# Shaping a nanobody against a YgiT-type zinc finger protein

The target was a YgiT-type zinc finger domain-containing protein, possibly just one domain of it: MRCVICGSPDIEHKEVEEEIKVGNDIVIVPAKVKVCMNCGERYYDRETMKMLEEVEDKIEKKQLKFELMGKVLKVAGGDVKIKA

The starting binder was a nanobody (VHH): EVQLVESGGGVVQPGGSLRLSCAASGFTRRKYTDYWYRQAAGIERELIAAISTDGNAKYVDSVKGRFTISRDNSENTMYLQMNSLRAEDTGLYYCARAPGSAGRVIYWYGDLLSWGQGTLVTVSS

Computed backbone of the complex, before any changes:
């Protein structure tokens, strides 16, 4: 299998942290996917995608418990200037 | 089950432009990745562009800078703007959709894509 974006044959199964945004929160879901080691594009099979969809549905129905990992913060007031 | 219908194909001169549309209807999940594939005569369909529900787009090298994938979520329609067309762009263009999660463009290894019927693009002088 070669990466459809960069053509690299270097594709490995890896555990990744899928991020699901829920309002102002981010929920982390571990998932094992194929990853292009050259460009980072991710490849999913049916089983993994079905698991992620089920997890997302349970999040919406408030049927999961979470461990708090940290906070999501916003810079106040919009007065930060960032140059490229 | 989602239904996909491509339109906008036609005959155009080298250097010309076309805009393809892919209208989706029927039941679908909230998150998905949409794709454009093309098929030249005698070869397999090839991915050319993909876009996530959140609008993040990816392109293969052969179309970067010339093609733009976009979508209108309110119309459930995806587009492919094709500029600077070349003879090698001739082929049957298909839209496709897969279930997605998060805002990332994802790729399938498996048989989960829903396909349209295709729209023909011919680039000739």
């Amino acid at each position: 299998m070669r990466c459809v974006i960069c053509g690299s044959p270097d594709i490995e199964h890896k555990e990744v942290e899928e991020e699901i945004k829920v309002g102002n929160d981010i929920v982390i879901v571990p998932a094992k996917v194929k990853v292009c080691m050259n460009c980072g594009e991710r490849y999913y099979d049916r089983e993994t995608m079905k698991m992620l969809e089920e997890v997302e549905d349970k999040i919406e129905k408030k049927q999961l418990k979470f461990e708090l990992m940290g906070k999501v913060l916003k810079v106040a007031g919009g007065d930060v200037k960032i140059k490229a | 089950e989602v239904q996909l219908v491509e339109s906008g194909g036609g005959v155009v001169q080298p250097g010309g432009s076309l805009r393809l549309s892919c209208a989706a209807s029927g039941f679908t999940r909230r998150k998905y990745t949409d794709y454009w594939y093309r098929q030249a005569a005698g070869i397999e369909r090839e991915l050319i562009a993909a876009i996530s529900t959140d609008g993040n787009a990816k392109y293969v090298d052969s179309v970067k800078g010339r093609f733009t994938i976009s979508r209108d979520n309110s119309e459930n329609t995806m587009y492919l703007q094709m500029n600077s067309l070349r003879a090698e762009d001739t082929g049957l263009y298909y839209c496709a959709r897969a279930p997605g999660s998060a805002g990332r463009v994802i790729y399938w290894y498996g048989d989960l894509l829903s396909w349209g019927q295709g729209t023909l693009v011919t680039v000739s002088s």

Residues are numbered sequentially along each chain, not by an antibody scheme. All structures and binding outcomes came from computed models of the complex, not from experiments.

The target site combined a hydrophobic loop (V4, I5), a strand running into another loop (E41 to D45), and a helical surface bearing R46, M49 and several acidic residues. The nanobody's CDR3 lay along the strand and reached M49, while CDR1 faced the helical acids and CDR2 met E41. Each candidate was made by mutating the running best nanobody and was compared with it.

## CDR3 and CDR1 across the strand and helix

R104Y, in CDR3, was expected to hurt binding. The arginine had rested against target R42 despite their shared positive charge. Tyrosine removed that repulsion, yet the candidate could not be placed reliably on the target, so no contacts explain the loss. R104 stayed.

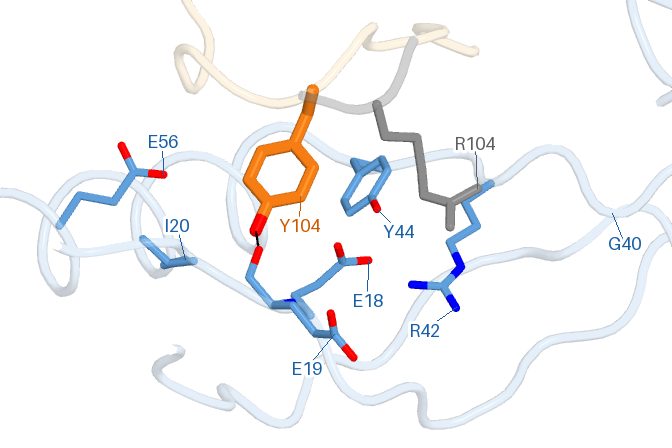
R104Y near target E18, R42 and Y44, with the old side chain gray, the new one orange and target residues blue. These views use one predicted model apiece and draw its polar contacts as dashes; the text follows the consensus of the predictions, so the two can differ.

The CDR3 mutations P99T, G100K and Y109N together gave a poorer predicted binder. P99 had touched target E53 and G100 had grazed M49, while Y109 had lain against K34, Y43, Y44 and D45, pairing its backbone with Y44. The models settled on no dependable arrangement, and no single mutation could be blamed. All were dropped.

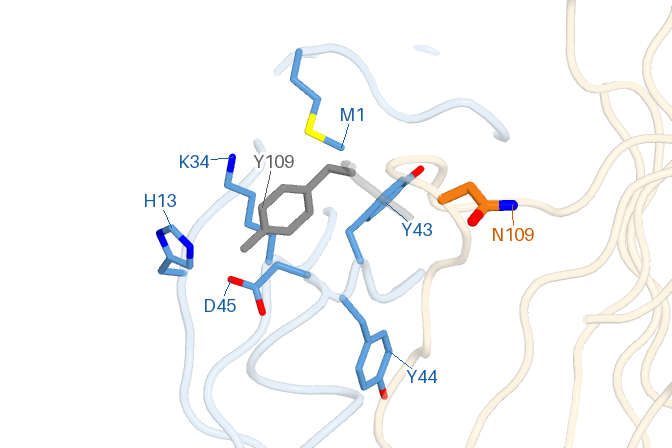
Y109N laid onto the earlier design's pose, near target K34, Y43, Y44 and D45.

S101F, also in CDR3, was predicted to boost binding and became the running best. Serine had no lasting partner, whereas phenylalanine nestled against target E18, Y44, M49 and L52. Covering this largely hydrophobic patch probably outweighed the losses elsewhere, including the salt bridge from binder K58 to target E41. Binder R104 also gained a salt bridge to target E18.

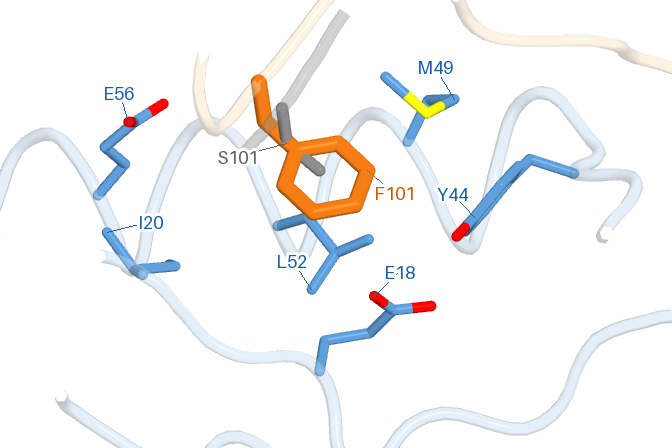
S101F with target E18, Y44, M49 and L52.

Next door, A102Y brought a predicted loss and was discarded. The alanine backbone had hydrogen-bonded to target E56; tyrosine gave that up and only brushed K21. Binder F101 also lost touch with target E18, suggesting that the added ring disturbed its neighbor, although some bonds to the strand returned.

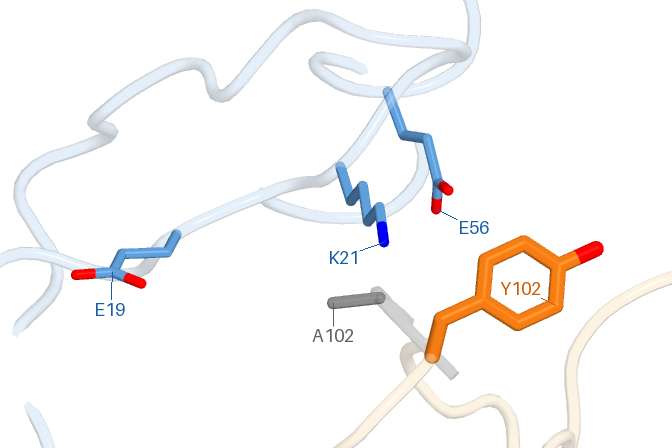
A102Y beside target E19, K21 and E56.

A candidate combining R30K and K31R in CDR1 with Y107E in CDR3 was expected to be a weaker binder. R30 and K31 had formed salt bridges with target E60 and E56, and Y107 had sat among V4, I5, E41 and Y43. No trustworthy pose emerged. Glutamate plausibly suited that partly hydrophobic, partly acidic spot poorly, but its effect was not isolated. The set was rejected.

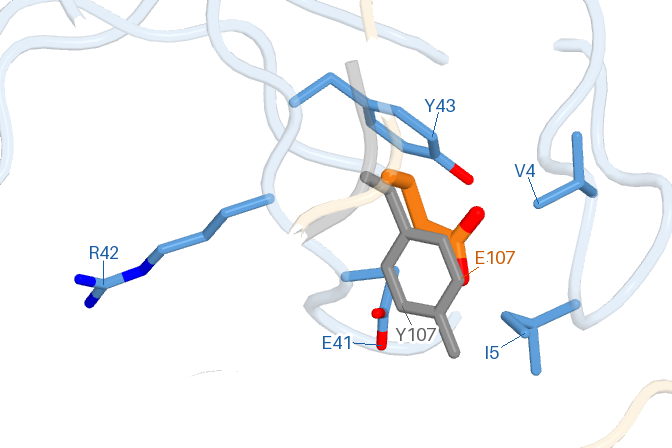
Y107E among target V4, I5, E41 and Y43.

Y109P, in CDR3, was expected to help and was carried forward. Tyrosine had spread over target M1, K34, Y43, Y44 and D45, with hydrogen bonds to the Y44 backbone and to D45. Proline, which has no backbone NH to donate, merely leaned on D45. However, the pose shifted, restoring the salt bridge from binder K58 to target E41 while CDR1 lost others. The benefit may have come from that repositioning or from a stiffer loop.

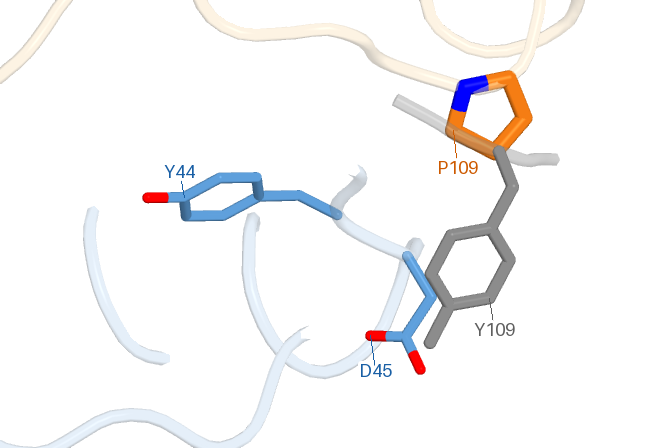
Y109P near target Y44 and D45, with the old binder laid onto the new pose.

R29F in CDR1, D54G in CDR2 and Y107F in CDR3 were jointly predicted to diminish binding. The salt bridges from R29 to target E56 and from D54 to target K21 vanished. F107 kept most of the tyrosine's packing but lost the hydrogen bonds to target E41 and the R42 backbone. Any of these polar losses could have mattered, and none of the mutations was kept.

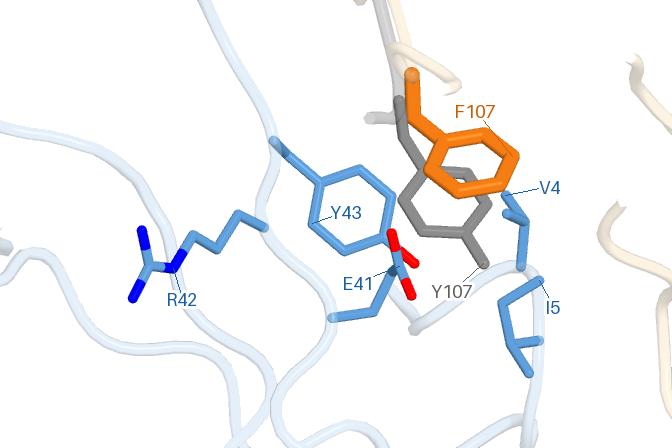
Y107F with target V4, I5, E41, R42 and Y43.

## CDR1 and CDR2 at the rim

K31Y, in CDR1, produced a large predicted loss and was set aside. Lysine had no stable contact in the running best, and tyrosine only skimmed target K21. Meanwhile, CDR3 lost packing against target R42, D45 and M49, so the cost may have been indirect.

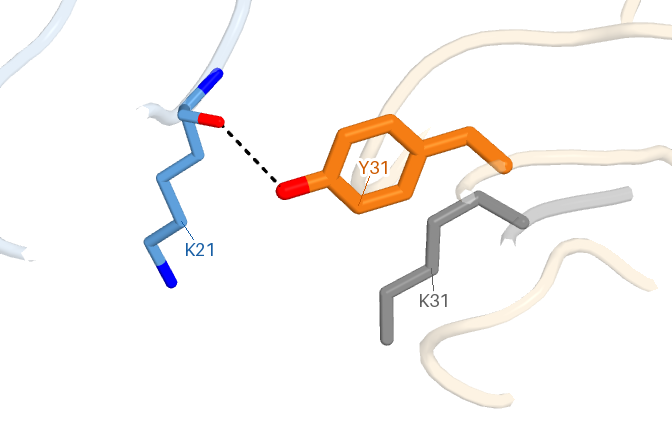
K31Y next to target K21.

The CDR2 mutation Y59L was expected to hurt badly, so Y59 remained. Either side chain only grazed target I5, and other binder residues actually gained contacts with V4 and I5. The contacts do not explain this result.

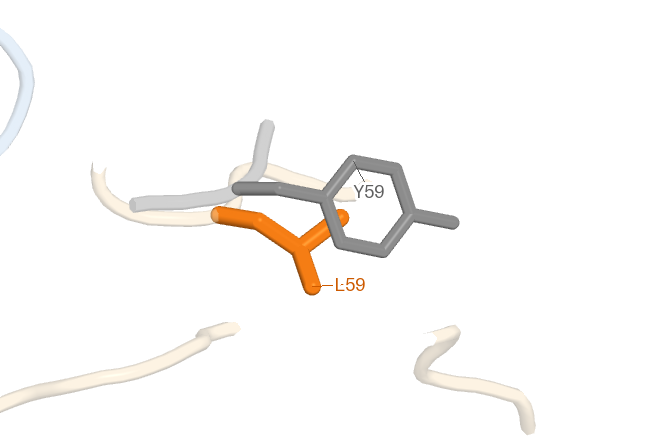
Y59L, with no target residue close enough to be drawn.

## CDR3 around target M49

L112Q, late in CDR3, made a much poorer predicted binder and was not kept. Leucine had lain against target R46 and M49, but glutamine found no steady partner, and binder Y107 lost its backbone pairing with target R42. A polar amide was probably a poor replacement for a hydrocarbon side chain beside methionine.

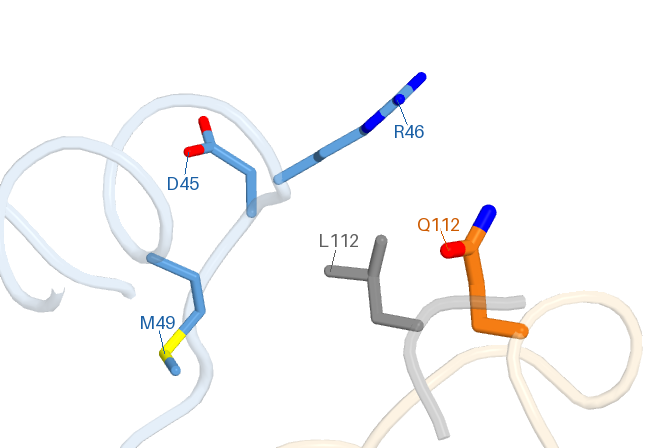
L112Q near target D45, R46 and M49.

W108V yielded a predicted gain and entered the running best. Tryptophan had touched target Y44 and M49, while valine reached only M49. Contacts shifted elsewhere, with binder R29 gaining a salt bridge to target D57 and binder F101 returning to target E18. Perhaps the smaller hydrophobic group let the surrounding loops settle more comfortably.

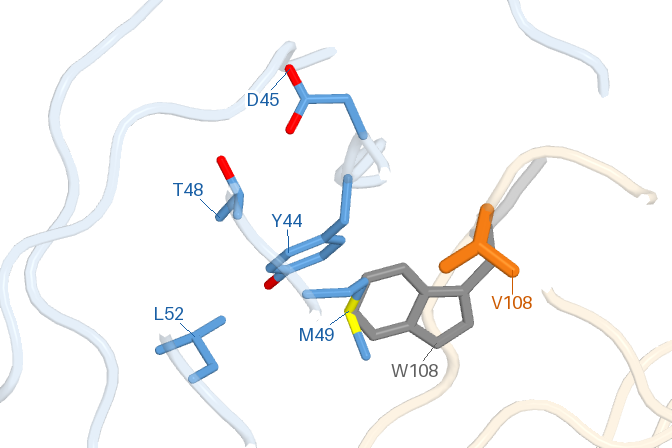
W108V with target Y44, T48, M49 and L52.

I106S was predicted to diminish binding sharply, so isoleucine was retained. It had spanned target Y44 and M49, whereas serine touched Y44 alone. Binder R104 also lost its hydrogen bond to target Y44. The short, polar serine likely left hydrophobic surface uncovered.

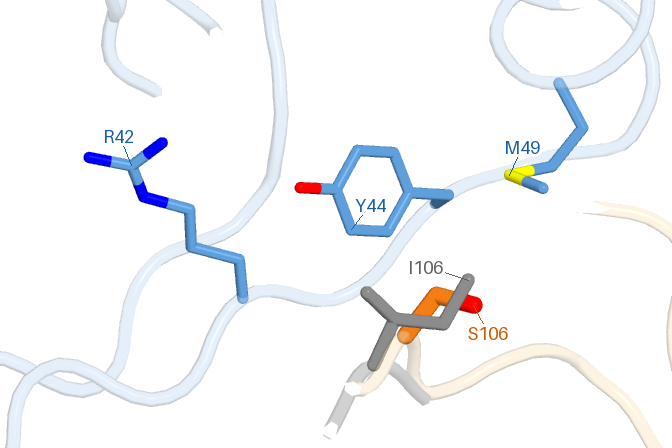
I106S beside target R42, Y44 and M49.

## The E41 strand and its neighboring loops

Combining K58R in CDR2 with R104E and Y107W in CDR3 gave a candidate expected to be a far weaker binder. R58 preserved the salt bridge to target E41, and W107 preserved the tyrosine's contacts. E104, however, lost the arginine's salt bridge to target E18, hydrogen bond to Y44 and packing against R42. That made the charge reversal a plausible but unproven cause. The running best stood.

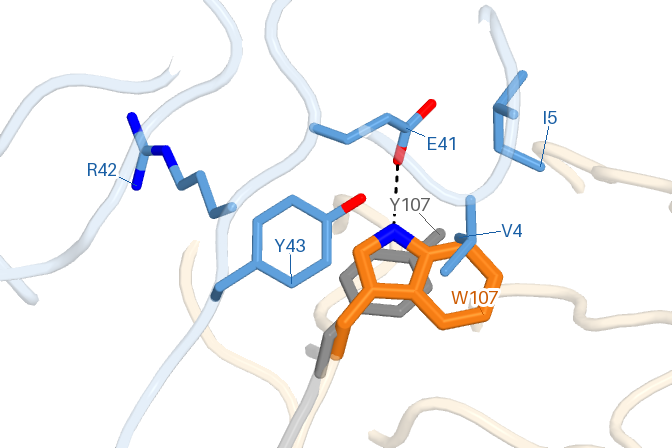
Y107W among target V4, I5, E41, R42 and Y43.

Y59M in CDR2, with V108Y and D111Q in CDR3, led to a large predicted loss and was rejected. M59, like tyrosine, scarcely reached target I5, and Y108 added contact with target Y44. Neutral Q111 could not keep the aspartate's salt bridge to target R46. The missing charge, renewed bulk at 108 or removal of Y59 could each have contributed.

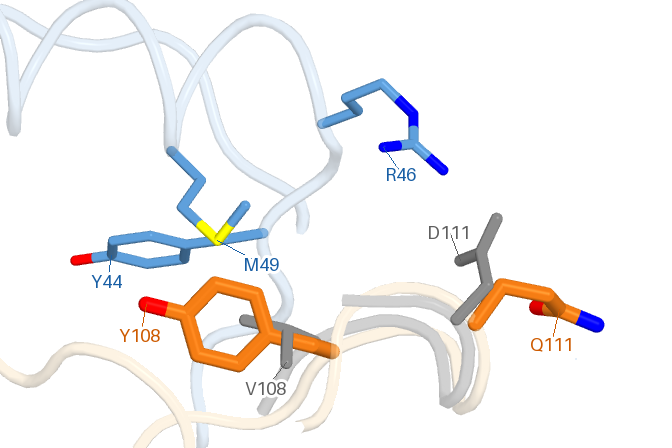
V108Y and D111Q near target Y44, R46 and M49.

K58E, in CDR2, was expected to hurt, and lysine stayed. A salt bridge with target E41 gave way to negative charges facing each other, a likely source of repulsion. Binder F101 and R104 also lost their hold on target E18.

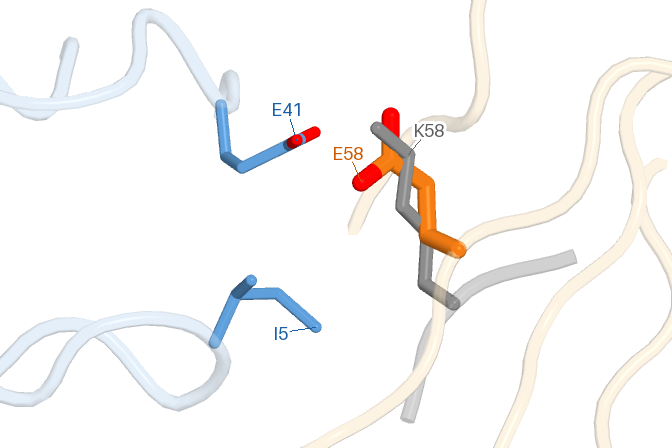
K58E with target I5 and E41.

Y107L, in CDR3, was a far poorer predicted binder and was dropped. Leucine maintained backbone pairing with target R42 and Y44, but no longer reached V4 and I5 or hydrogen-bonded to E41. Backbone pairing apparently could not make up for the shorter, nonpolar side chain.

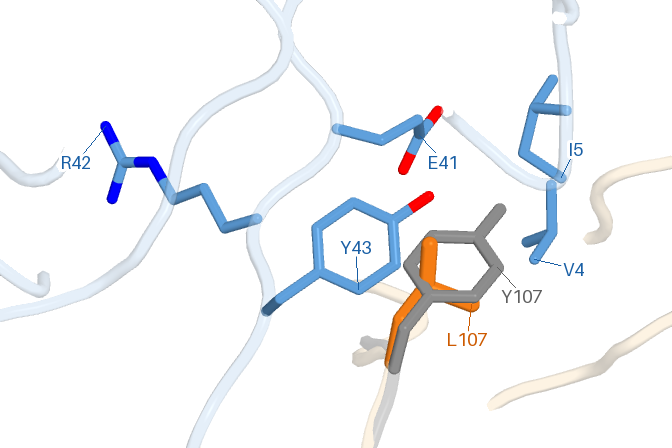
Y107L near target V4, I5, E41 and Y43.

At the same position, Y107I was predicted to diminish binding greatly. Isoleucine retained the backbone pairing and contact with target V4, I5 and Y43, but lost its packing and hydrogen bond with E41. Tyrosine stayed; its advantage was probably that it covered the hydrophobic loop while also reaching the acid.

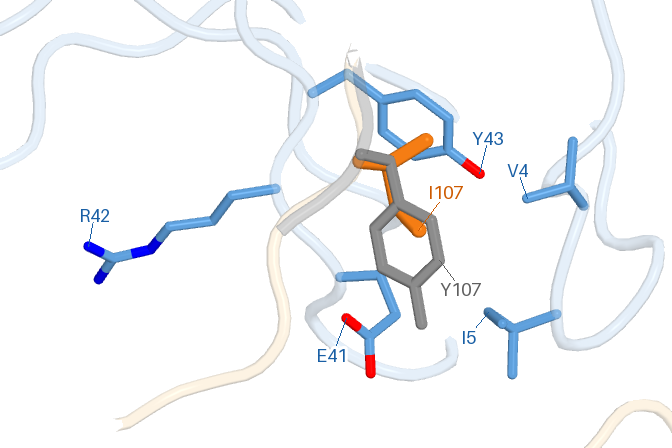
Y107I near target V4, I5, E41 and Y43.

## Between the K21 strand and the helix

K31Y in CDR1, together with P99H and A102N in CDR3, was expected to make a stronger binder and became the running best. Positions 31 and 102, previously without steady partners, now rested against target K21. N102 hydrogen-bonded to target E18 and the E19 backbone, while H99 kept proline's contact with target E53 and added a hydrogen bond to E56. Binder F101 also gained backbone pairing with target K21.

This polar network may explain the gain, but the credit belongs to the set: K31Y alone had been a large predicted loss in an earlier background.

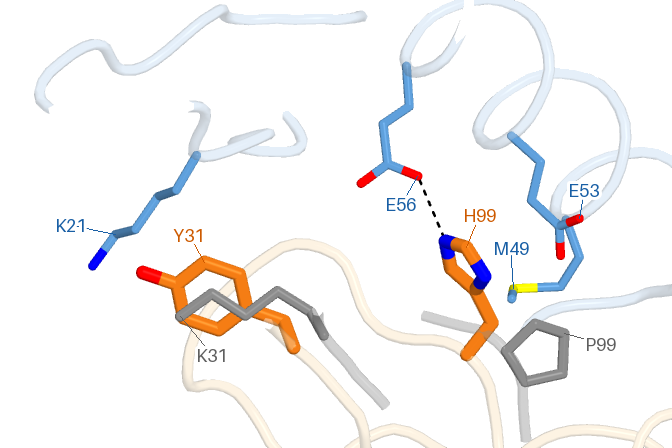
P99H and K31Y with target K21, M49, E53 and E56.

F101N, in CDR3, resulted in a predicted loss and was not adopted. Asparagine held the backbone pairing with target K21 and still touched I20, but gave up M49, L52, E53 and E56. As with the original serine, a small polar group seemed unable to cover the helical surface.

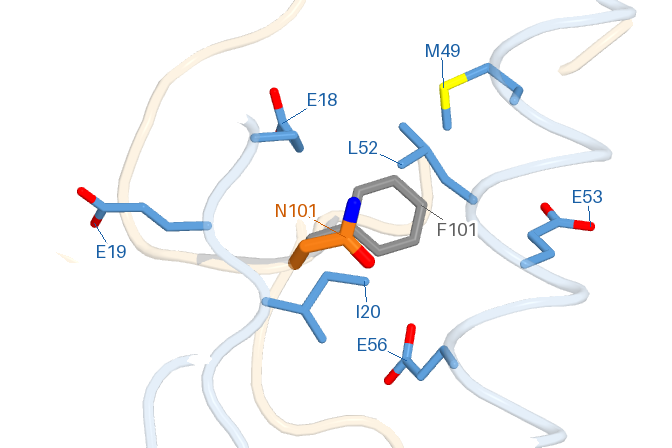
F101N among target I20, M49, L52, E53 and E56.

## The whole interface

The overall best carried K31Y, P99H, S101F, A102N, W108V and Y109P, and was expected to be a far stronger binder than the start.

Its sequence was: EVQLVESGGGVVQPGGSLRLSCAASGFTRRYYTDYWYRQAAGIERELIAAISTDGNAKYVDSVKGRFTISRDNSENTMYLQMNSLRAEDTGLYYCARAHGFNGRVIYVPGDLLSWGQGTLVTVSS

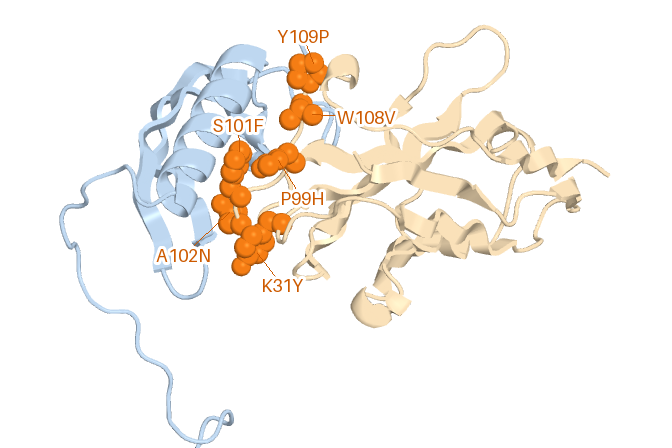
The final complex, with the target pale blue, the binder pale orange and side chains that differ from the start as orange spheres.

The predictions favor a binder whose CDR3 pairs its backbone with target K21, R42 and Y44 and supplies well-placed aromatic rings. Tyrosine suits position 107, where it spans target V4, I5 and Y43 and hydrogen-bonds to E41. Phenylalanine suits 101, between target I20 and the helix. Around target M49, they favor hydrophobic I106 and L112 and a compact valine at 108, followed by proline at 109.

Around this core, the favored design matches charges: binder K58 with target E41, binder D111 with target R46, and binder R29 with the helical acids, though only K58 was varied alone. Binder Y31, H99 and N102 are favored as a group, and R104 and Y59 are worth keeping even though contacts do not fully explain why.

The predictions argue against polar replacements at binder positions 101, 106 and 112, aliphatic side chains at 107, an acid at 58, and tyrosine introduced alone at 31 or 102.